# Fitting a nanobody to a molybdopterin synthase sulfur carrier subunit

The surface covered by the nanobody was a largely nonpolar patch of strands and loops, flanked by charged residues and the target's C-terminal tail. The target was the molybdopterin synthase sulfur carrier subunit from Verrucomicrobiota. All structures and binding outcomes described here were computed, and none was measured.

Target sequence: MEQMPIDIKVNFFSYFRDLTECESTVLHLPQGTNLDQALSVIRQQYPKMERMERSTLAAVDLEYVAKNHILKAGEEISLFPPVQGG

Starting nanobody: QVQLQESGGGLVQPGGSLRLSCAASGDISSFKELGWYRQSPGKQRELVATILSGDRTFHVYSVKGRFTISRENAKNAWYLQMNSLKPEDTGVYYCHAYLSRSVESWGQGTQVTVSS

Here is the predicted structure of the unmutated complex.
């Protein structure tokens, strides 16, 4: 059924640091979780980020991957917000 | 506080190259993010590339392999080398320095136009 959770570090950049009041956090996710699912978990844990625009950039290990990319233990998600007022 | 000034924009044909420079009025070594953004007509300003702590860099997918961000701390400057330019790259390019919401600076922008 369920395997051991994987740990995924999430790095917040620019004003996301202000919204979350942290530079990073660690998610404990089931094996097989993809990037899109992890982004949903992040929005649930940080409600102020629910207003994230669809153009929020998410990278894994500072590389673009598809939203269905299966996360591996030790990978890092990096989130860059869209620019406000632009 | 720190003021930023872009230079190096201009008109270029597709496939051409430009190098943008951002000059800062003070020390840049303490900033956590030194970046370049762009804004096309009718669109929101978007990230192009950024230098992160530990001198790691991130380039958005549409420019990866074509654009390179770099810095010279001794000159309080960072750069965007833009190769293989496409019409889609047209826009106003802004340099950006970020430490916290109260210590953040933007340049005034430099126009880059790629047209055949």
């Amino acid at each position: 059924m369920e395997q051991m959770p994987i740990d995924i570090k999430v790095n917040f950049f620019s004003y996301f640091r202000d919204l979350t009041e942290c530079e990073s956090t660690v998610l404990h996710l089931p094996q097989g979780t993809n990037l899109d699912q992890a982004l949903s978990v992040i929005r649930q844990q940080y409600p102020k980020m629910e207003r994230m625009e669809r153009s929020t950039l998410a990278a894994v290990d500072l590389e673009y991957v598809a939203k269905n990319h299966i996360l591996k233990a030790g990978e890092e998600i990096s989130l860059f917000p869209p620019v406000q007022g632009g | 506080q720190v003021q930023l000034q872009e230079s190096g924009g201009g008109l270029v044909q597709p496939g051409g190259s430009l190098r943008l420079s951002c000059a800062a009025s003070g020390d840049i070594s303490s900033f956590k993010e030194l970046g370049w953004y762009r804004q096309s007509p009718g669109k929101q300003r978007e990230l192009v590339a950024t230098i992160l702590s530990g001198d790691r860099t991130f380039h958005v997918y549409s420019v990866k392999g074509r654009f390179t961000i770099s810095r010279e701390n001794a000159k309080n400057a960072w750069y965007l080398q833009m190769n293989s330019l496409k019409p889609e790259d047209t826009g106003v390019y802004y340099c950006h320095a970020y430490l916290s919401r109260s210590v953040e600076s933007w340049g005034q922008g430099t126009q880059v136009t790629v047209s055949s």

Residues are numbered sequentially along each chain, without an antibody numbering scheme. Initially, the nanobody's CDR2 covered target Phe13, Leu62 and Phe80, while CDR1 and CDR3 faced the edge formed by Ser14, Arg17, Asp18 and Glu23. Framework residues reached target Glu63, Tyr64 and Val83. Each step mutated the current lead, the best design up to that point, and was compared with it.

## Step 1: R56G, F58Y and R101Y

Swapped into the starting design, R56G, F58Y and R101Y were predicted to impair binding. Binder Arg56 had rested against target Leu62, Phe58 against Ala59, Leu62 and Phe80, and Arg101 against Asp18. The variant could not be placed reliably. Removing a side chain and adding a hydroxyl beside the nonpolar patch might both have been costly, and the starting design remained the lead.

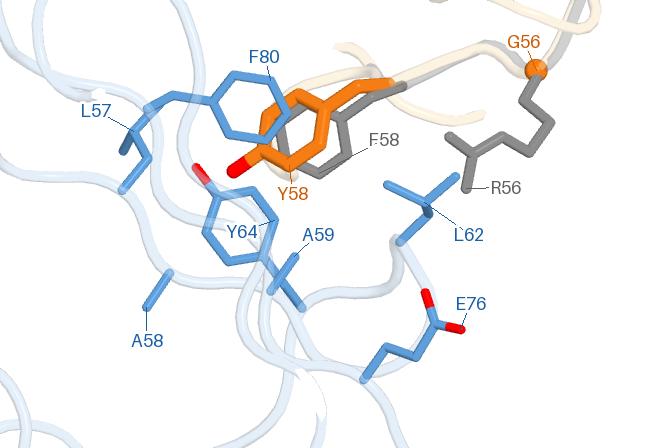
F58Y and R56G on the earlier pose near target Leu62 and Phe80, with old side chains gray, new ones orange and target residues blue. In every panel, a dashed line is a polar contact in that particular model; the text follows the consensus of the predictions, so the two can differ.

## Step 2: R56L and Y98N

All told, the R56L/Y98N variant was predicted to bind much more weakly. Binder Tyr98 had touched target Ser14 and hydrogen-bonded to its backbone and to Asp18. Asparagine can form such bonds but lacks the ring's reach and surface. With no dependable model, its effect could not be separated from that of leucine at 56. Both were discarded.

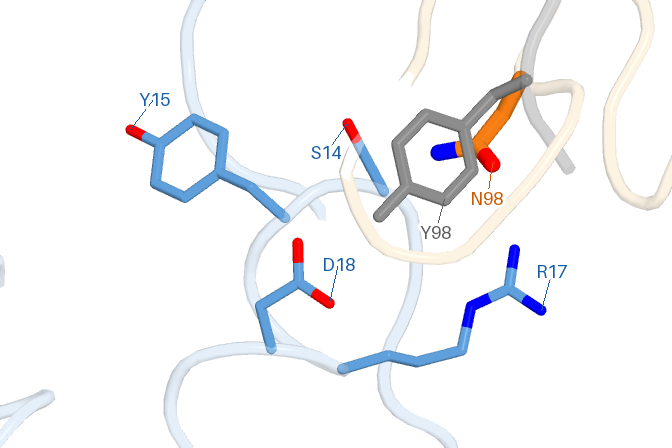
Y98N beside target Ser14, Arg17 and Asp18.

## Step 3: R56T

Modeling suggested that, upon R56T alone, the binder lost affinity. No trustworthy pose emerged. Arginine's long hydrocarbon stem can cover a nonpolar neighbor such as target Leu62, and short, branched threonine perhaps could not reach as far. Arg56 was retained.

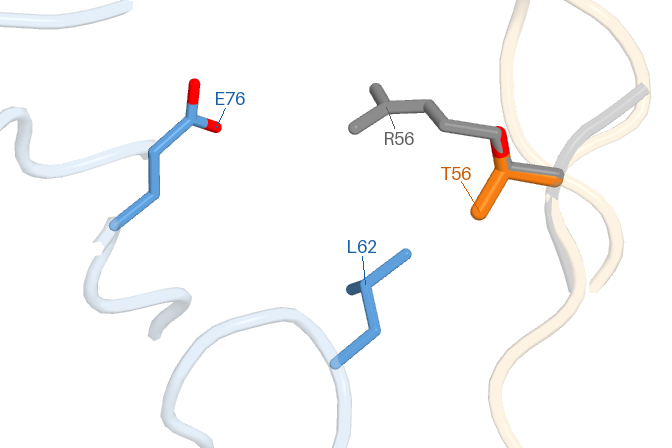
R56T on the earlier pose near target Leu62 and Glu76.

## Step 4: Y98F and E104S

Introduced into the current lead, Y98F and E104S were predicted to boost binding. Binder Phe98 gave up tyrosine's hydrogen bonds but lay against target Ser14 and Arg17, suggesting that the ring mattered more than the hydroxyl. Position 104 made no consistent contact before or after. Binder Arg45 also left target Val83, and Arg101 drew back from Asp18. These contacts did not explain the gain, but the pair became part of the new lead.

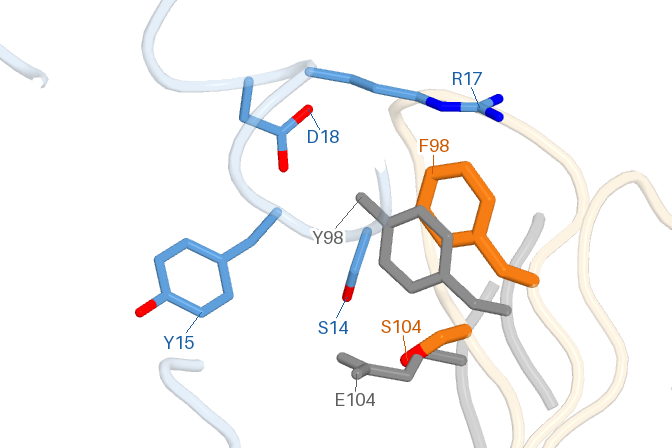
Y98F and E104S, with target Ser14, Arg17 and Asp18.

## Step 5: E33Y and F58L

The E33Y/F58L variant was expected to bind far more weakly. Binder Glu33 had touched target Phe13, hydrogen-bonded to the Ser14 backbone and formed a salt bridge with Arg17. Tyrosine could not supply that charge, while leucine offered less surface than Phe58 had presented to target Tyr64 and Phe80. The pose was unresolved, and neither mutation was kept.

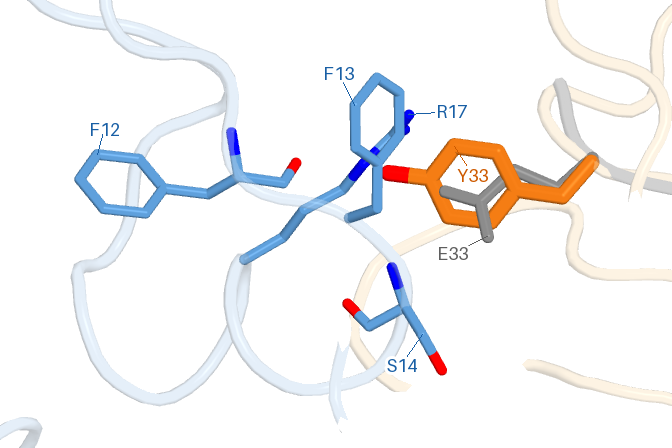
E33Y on the earlier pose near target Phe13, Ser14 and Arg17.

## Step 6: T50S and L52K

Modeling suggested that, upon T50S and L52K, the binder lost much of its affinity. Binder Thr50 had touched target Phe80, and Leu52 had nestled among Phe13, Leu62 and Phe80. No reliable complex was obtained. Serine removed a methyl group and lysine brought charge into nonpolar surroundings, both plausible penalties. The lead was unchanged.

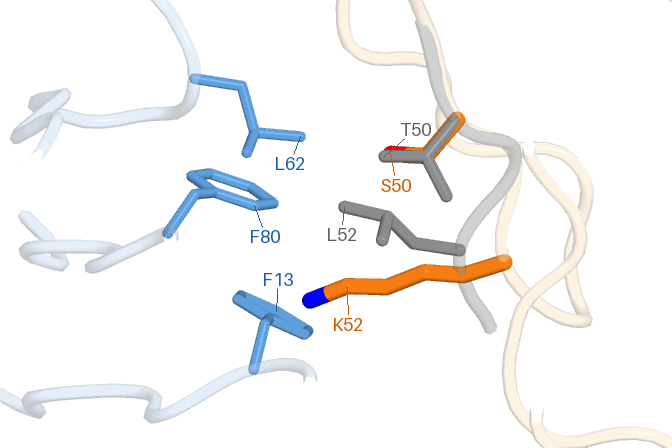
L52K and T50S on the earlier pose near target Phe13, Leu62 and Phe80.

## Step 7: K32A, G54S and R101K

Placed in the current lead, K32A, G54S and R101K sharply impaired predicted binding. Binder Lys32 had formed a salt bridge with target Glu23 and lain against Arg17 despite their like charges. Alanine probably offered too little to replace those contacts. Gly54 had no regular partner and Arg101 only grazed target Asp18, but without a credible pose neither mutation could be cleared. All three were dropped.

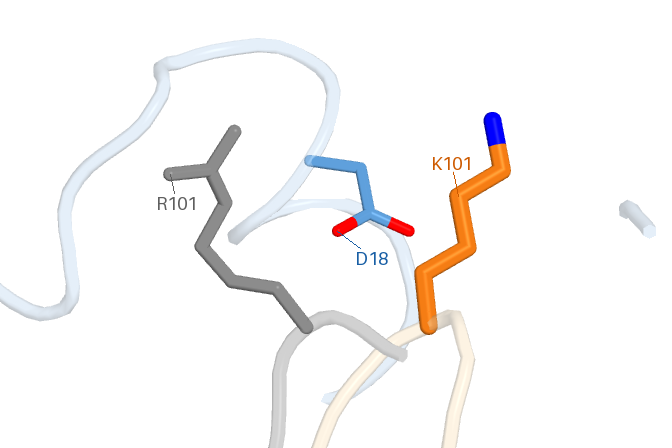
R101K on the earlier pose near target Asp18.

## Step 8: K32Q, T57V and F58S

Overall, the K32Q/T57V/F58S variant was computed to bind much more weakly. Glutamine removed the charge that paired with target Glu23, and serine removed the ring that met Tyr64 and Phe80. Binder Thr57 had merely brushed target Leu62. Losing the ring was a plausible cause, although the binder's placement was too uncertain to tell. The lead stood.

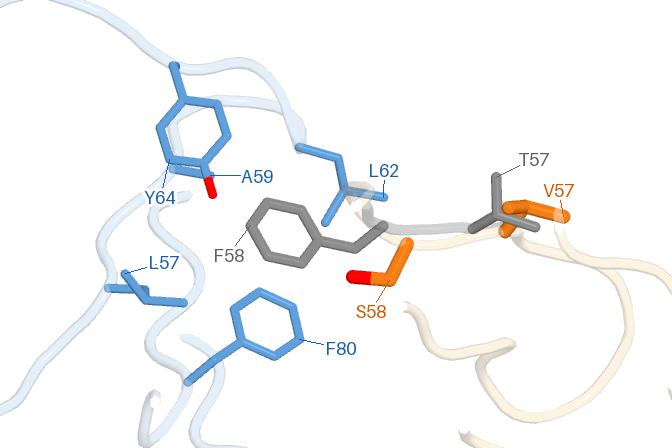
F58S and T57V on the earlier pose near target Leu62, Tyr64 and Phe80.

## Step 9: S30N, K32W and T50L

Modeling suggested that, upon S30N, K32W and T50L, the binder gained affinity. Binder Trp32 lay against target Arg17, giving up the Glu23 salt bridge but ending the clash of like charges. Aromatic rings often pair well with arginine. Leu50 kept the contact with target Phe80 using a larger, nonpolar side chain, while position 30 remained uninvolved. Binder Arg101 regained target Asp18, and Leu47 lost Phe80. No mutation could be credited individually, and all three were carried forward.

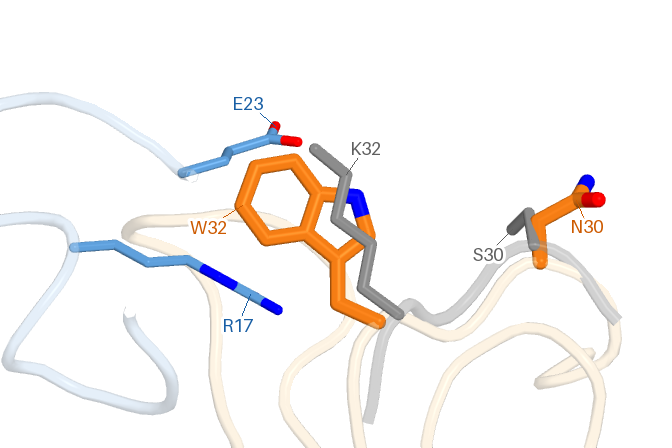
K32W and S30N, with target Arg17 and Glu23.

## Step 10: E33R

Swapped into the current lead, E33R was predicted to impair binding severely. Binder Glu33 had hydrogen-bonded to both the side chain and backbone of target Ser14 and paired with Arg17. The variant had no convincing pose. Arginine presumably disrupted those bonds and replaced attraction with repulsion, so glutamate stayed.

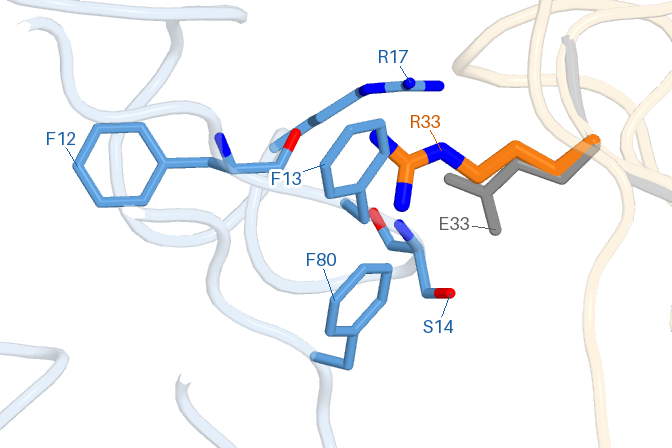
E33R on the earlier pose near target Phe13, Ser14 and Arg17.

## Step 11: S53P

All told, the S53P variant was predicted to bind more strongly. Neither serine nor proline made a lasting target contact. Elsewhere, binder Trp32 reached target Glu23, Tyr37 hydrogen-bonded to Gln84, and Arg101 traded its packing against Asp18 for a hydrogen bond to the Arg17 backbone. Proline restricts backbone motion and may have acted indirectly by steadying CDR2. This variant became the lead.

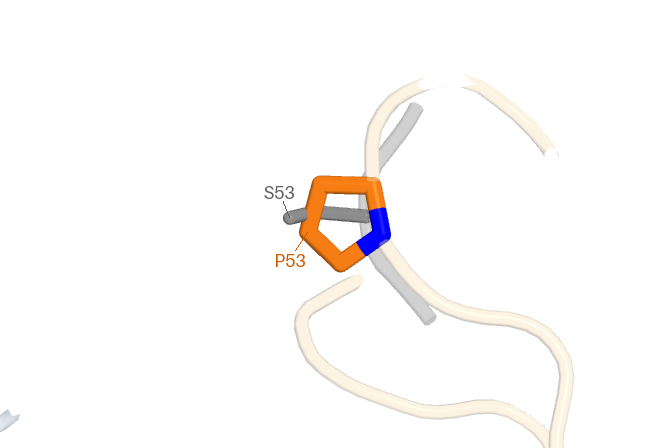
S53P, with no target residue close enough to be drawn.

## Step 12: L50K and R101L

Modeling suggested that, upon L50K and R101L, the binder suffered a large loss of affinity. Binder Leu50 had covered target Phe80, while Arg101 had hydrogen-bonded to Arg17 and formed salt bridges with Asp18 and Glu23. The variant docked differently, with Lys50 hydrogen-bonding to target Gln45 and the Val26 backbone, and Leu101 touching Glu2 and Pro30. Putting charge at a nonpolar site and removing it from an acidic one probably undermined the original fit. Both mutations were rejected.

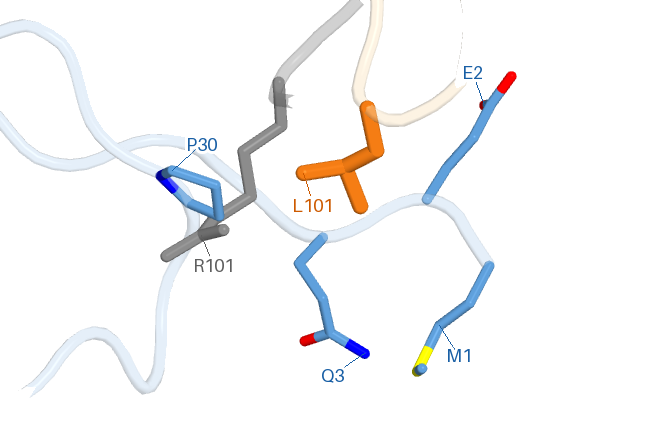
R101L near target Glu2 and Pro30, with the earlier binder overlaid on the variant's pose.

## Step 13: L52K and R56Q

Introduced into the current lead, L52K and R56Q greatly weakened predicted binding. Binder Leu52 had contacted target Phe13, Leu62 and Phe80, with Arg56 also covering Leu62. The complex could not be modeled with confidence. As in step 6, burying lysine was a likely penalty, although L52K again had a companion mutation. The lead was kept.

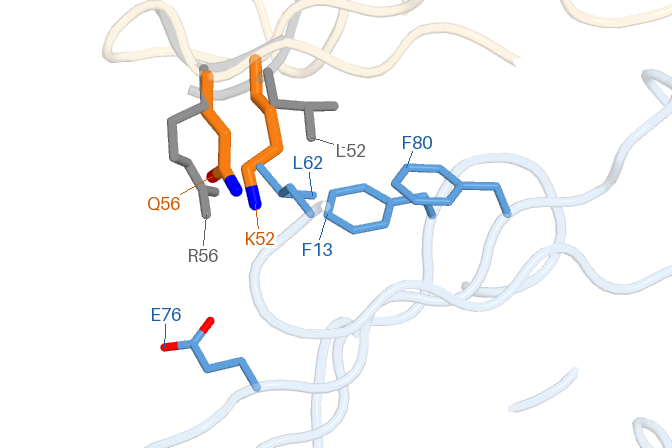
L52K and R56Q on the earlier pose near target Phe13, Leu62 and Phe80.

## Step 14: E33R, F58W and F98R

The E33R/F58W/F98R variant was expected to bind far more weakly. Binder Phe58 had fitted against target Ala59, Tyr64 and Phe80, and Phe98 against Ser14. No clear binding mode emerged. E33R had been strongly unfavorable by itself, so this step revealed little about the bulkier ring at 58 or the added charge at 98. None was adopted.

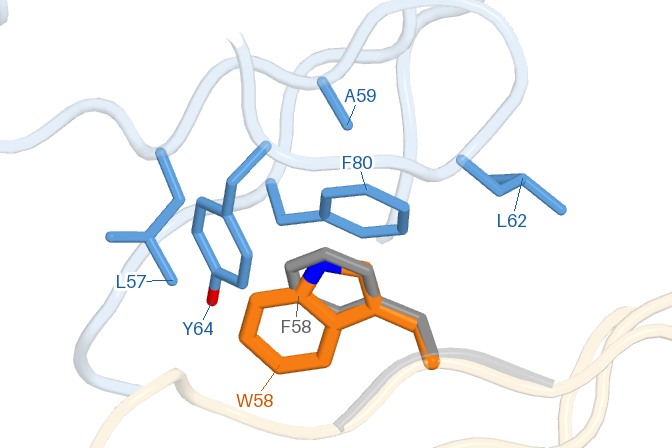
F58W on the earlier pose near target Ala59, Tyr64 and Phe80.

## Step 15: E33V and R101L

Modeling suggested that, upon E33V and R101L, the binder's affinity fell steeply. The nonpolar replacements could reproduce neither Glu33's salt bridge to target Arg17 nor Arg101's bridges to Asp18 and Glu23. The pose was indeterminate, but losing both charged partners of this edge offered a reasonable explanation. The lead did not change.

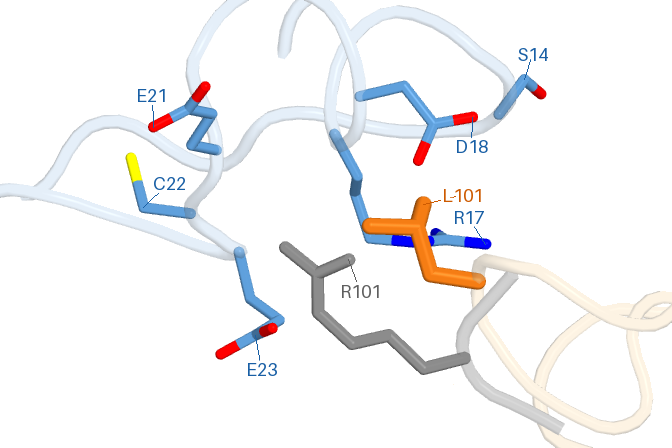
R101L on the earlier pose near target Arg17, Asp18 and Glu23.

## Step 16: F98L and R101F

Swapped into the current lead, F98L and R101F were predicted to impair binding. Binder Leu98 lost phenylalanine's contact with target Ser14 and only skimmed Arg17. Phe101 lightly touched target Arg17 and Asp18, without arginine's salt bridges or hydrogen bonds. Binder Tyr37 also lost its bond to target Gln84. Nonpolar bulk apparently could not replace these interactions, and the pair was set aside.

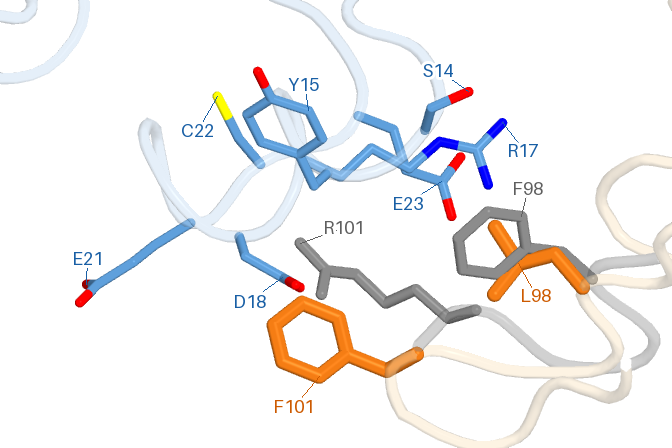
R101F and F98L near target Ser14, Arg17, Asp18 and Glu23.

## What the target wanted from a binder

The best design came from step 11 and carried S30N, K32W, T50L, S53P, Y98F and E104S. Its interface was modeled with confidence, and its predicted binding was far stronger than at the start.

Final nanobody: QVQLQESGGGLVQPGGSLRLSCAASGDISNFWELGWYRQSPGKQRELVALILPGDRTFHVYSVKGRFTISRENAKNAWYLQMNSLKPEDTGVYYCHAFLSRSVSSWGQGTQVTVSS

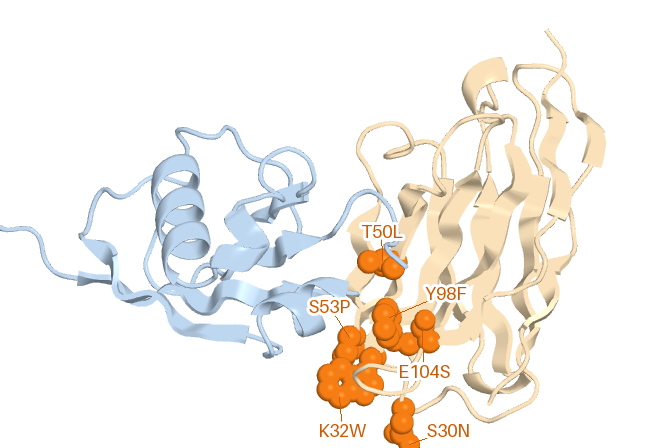
The whole final complex, with the target pale blue, the binder pale orange and side chains that differ from the start as orange spheres.

Over the nonpolar patch, the predictions favored binder Leu50 against target Phe80, Leu52 among Phe13, Leu62 and Phe80, and Phe58 against Ala59, Tyr64 and Phe80. The long side chain of binder Arg56 covered target Leu62, and Pro53 helped without direct contact. Framework residues completed the interface, with binder Lys64 paired to target Glu63, Tyr61 against Tyr64, and Tyr37 and Trp106 meeting Gln84.

Along the charged edge, the predictions favored complementary charges flanked by aromatic rings. Binder Glu33 engaged target Ser14 and Arg17, while Arg101 paired with Asp18 and Glu23. Binder Trp32 lay against target Arg17 and Glu23, and Phe98 against Ser14.

The clearest changes to avoid were reversing the charge at binder position 33 and shortening Arg56 to threonine, since each was tested alone. Lysine at 50 or 52, replacement of Phe58, loss of the ring at 98 and nonpolar residues at 101 were also disfavored, though only in combination with other mutations.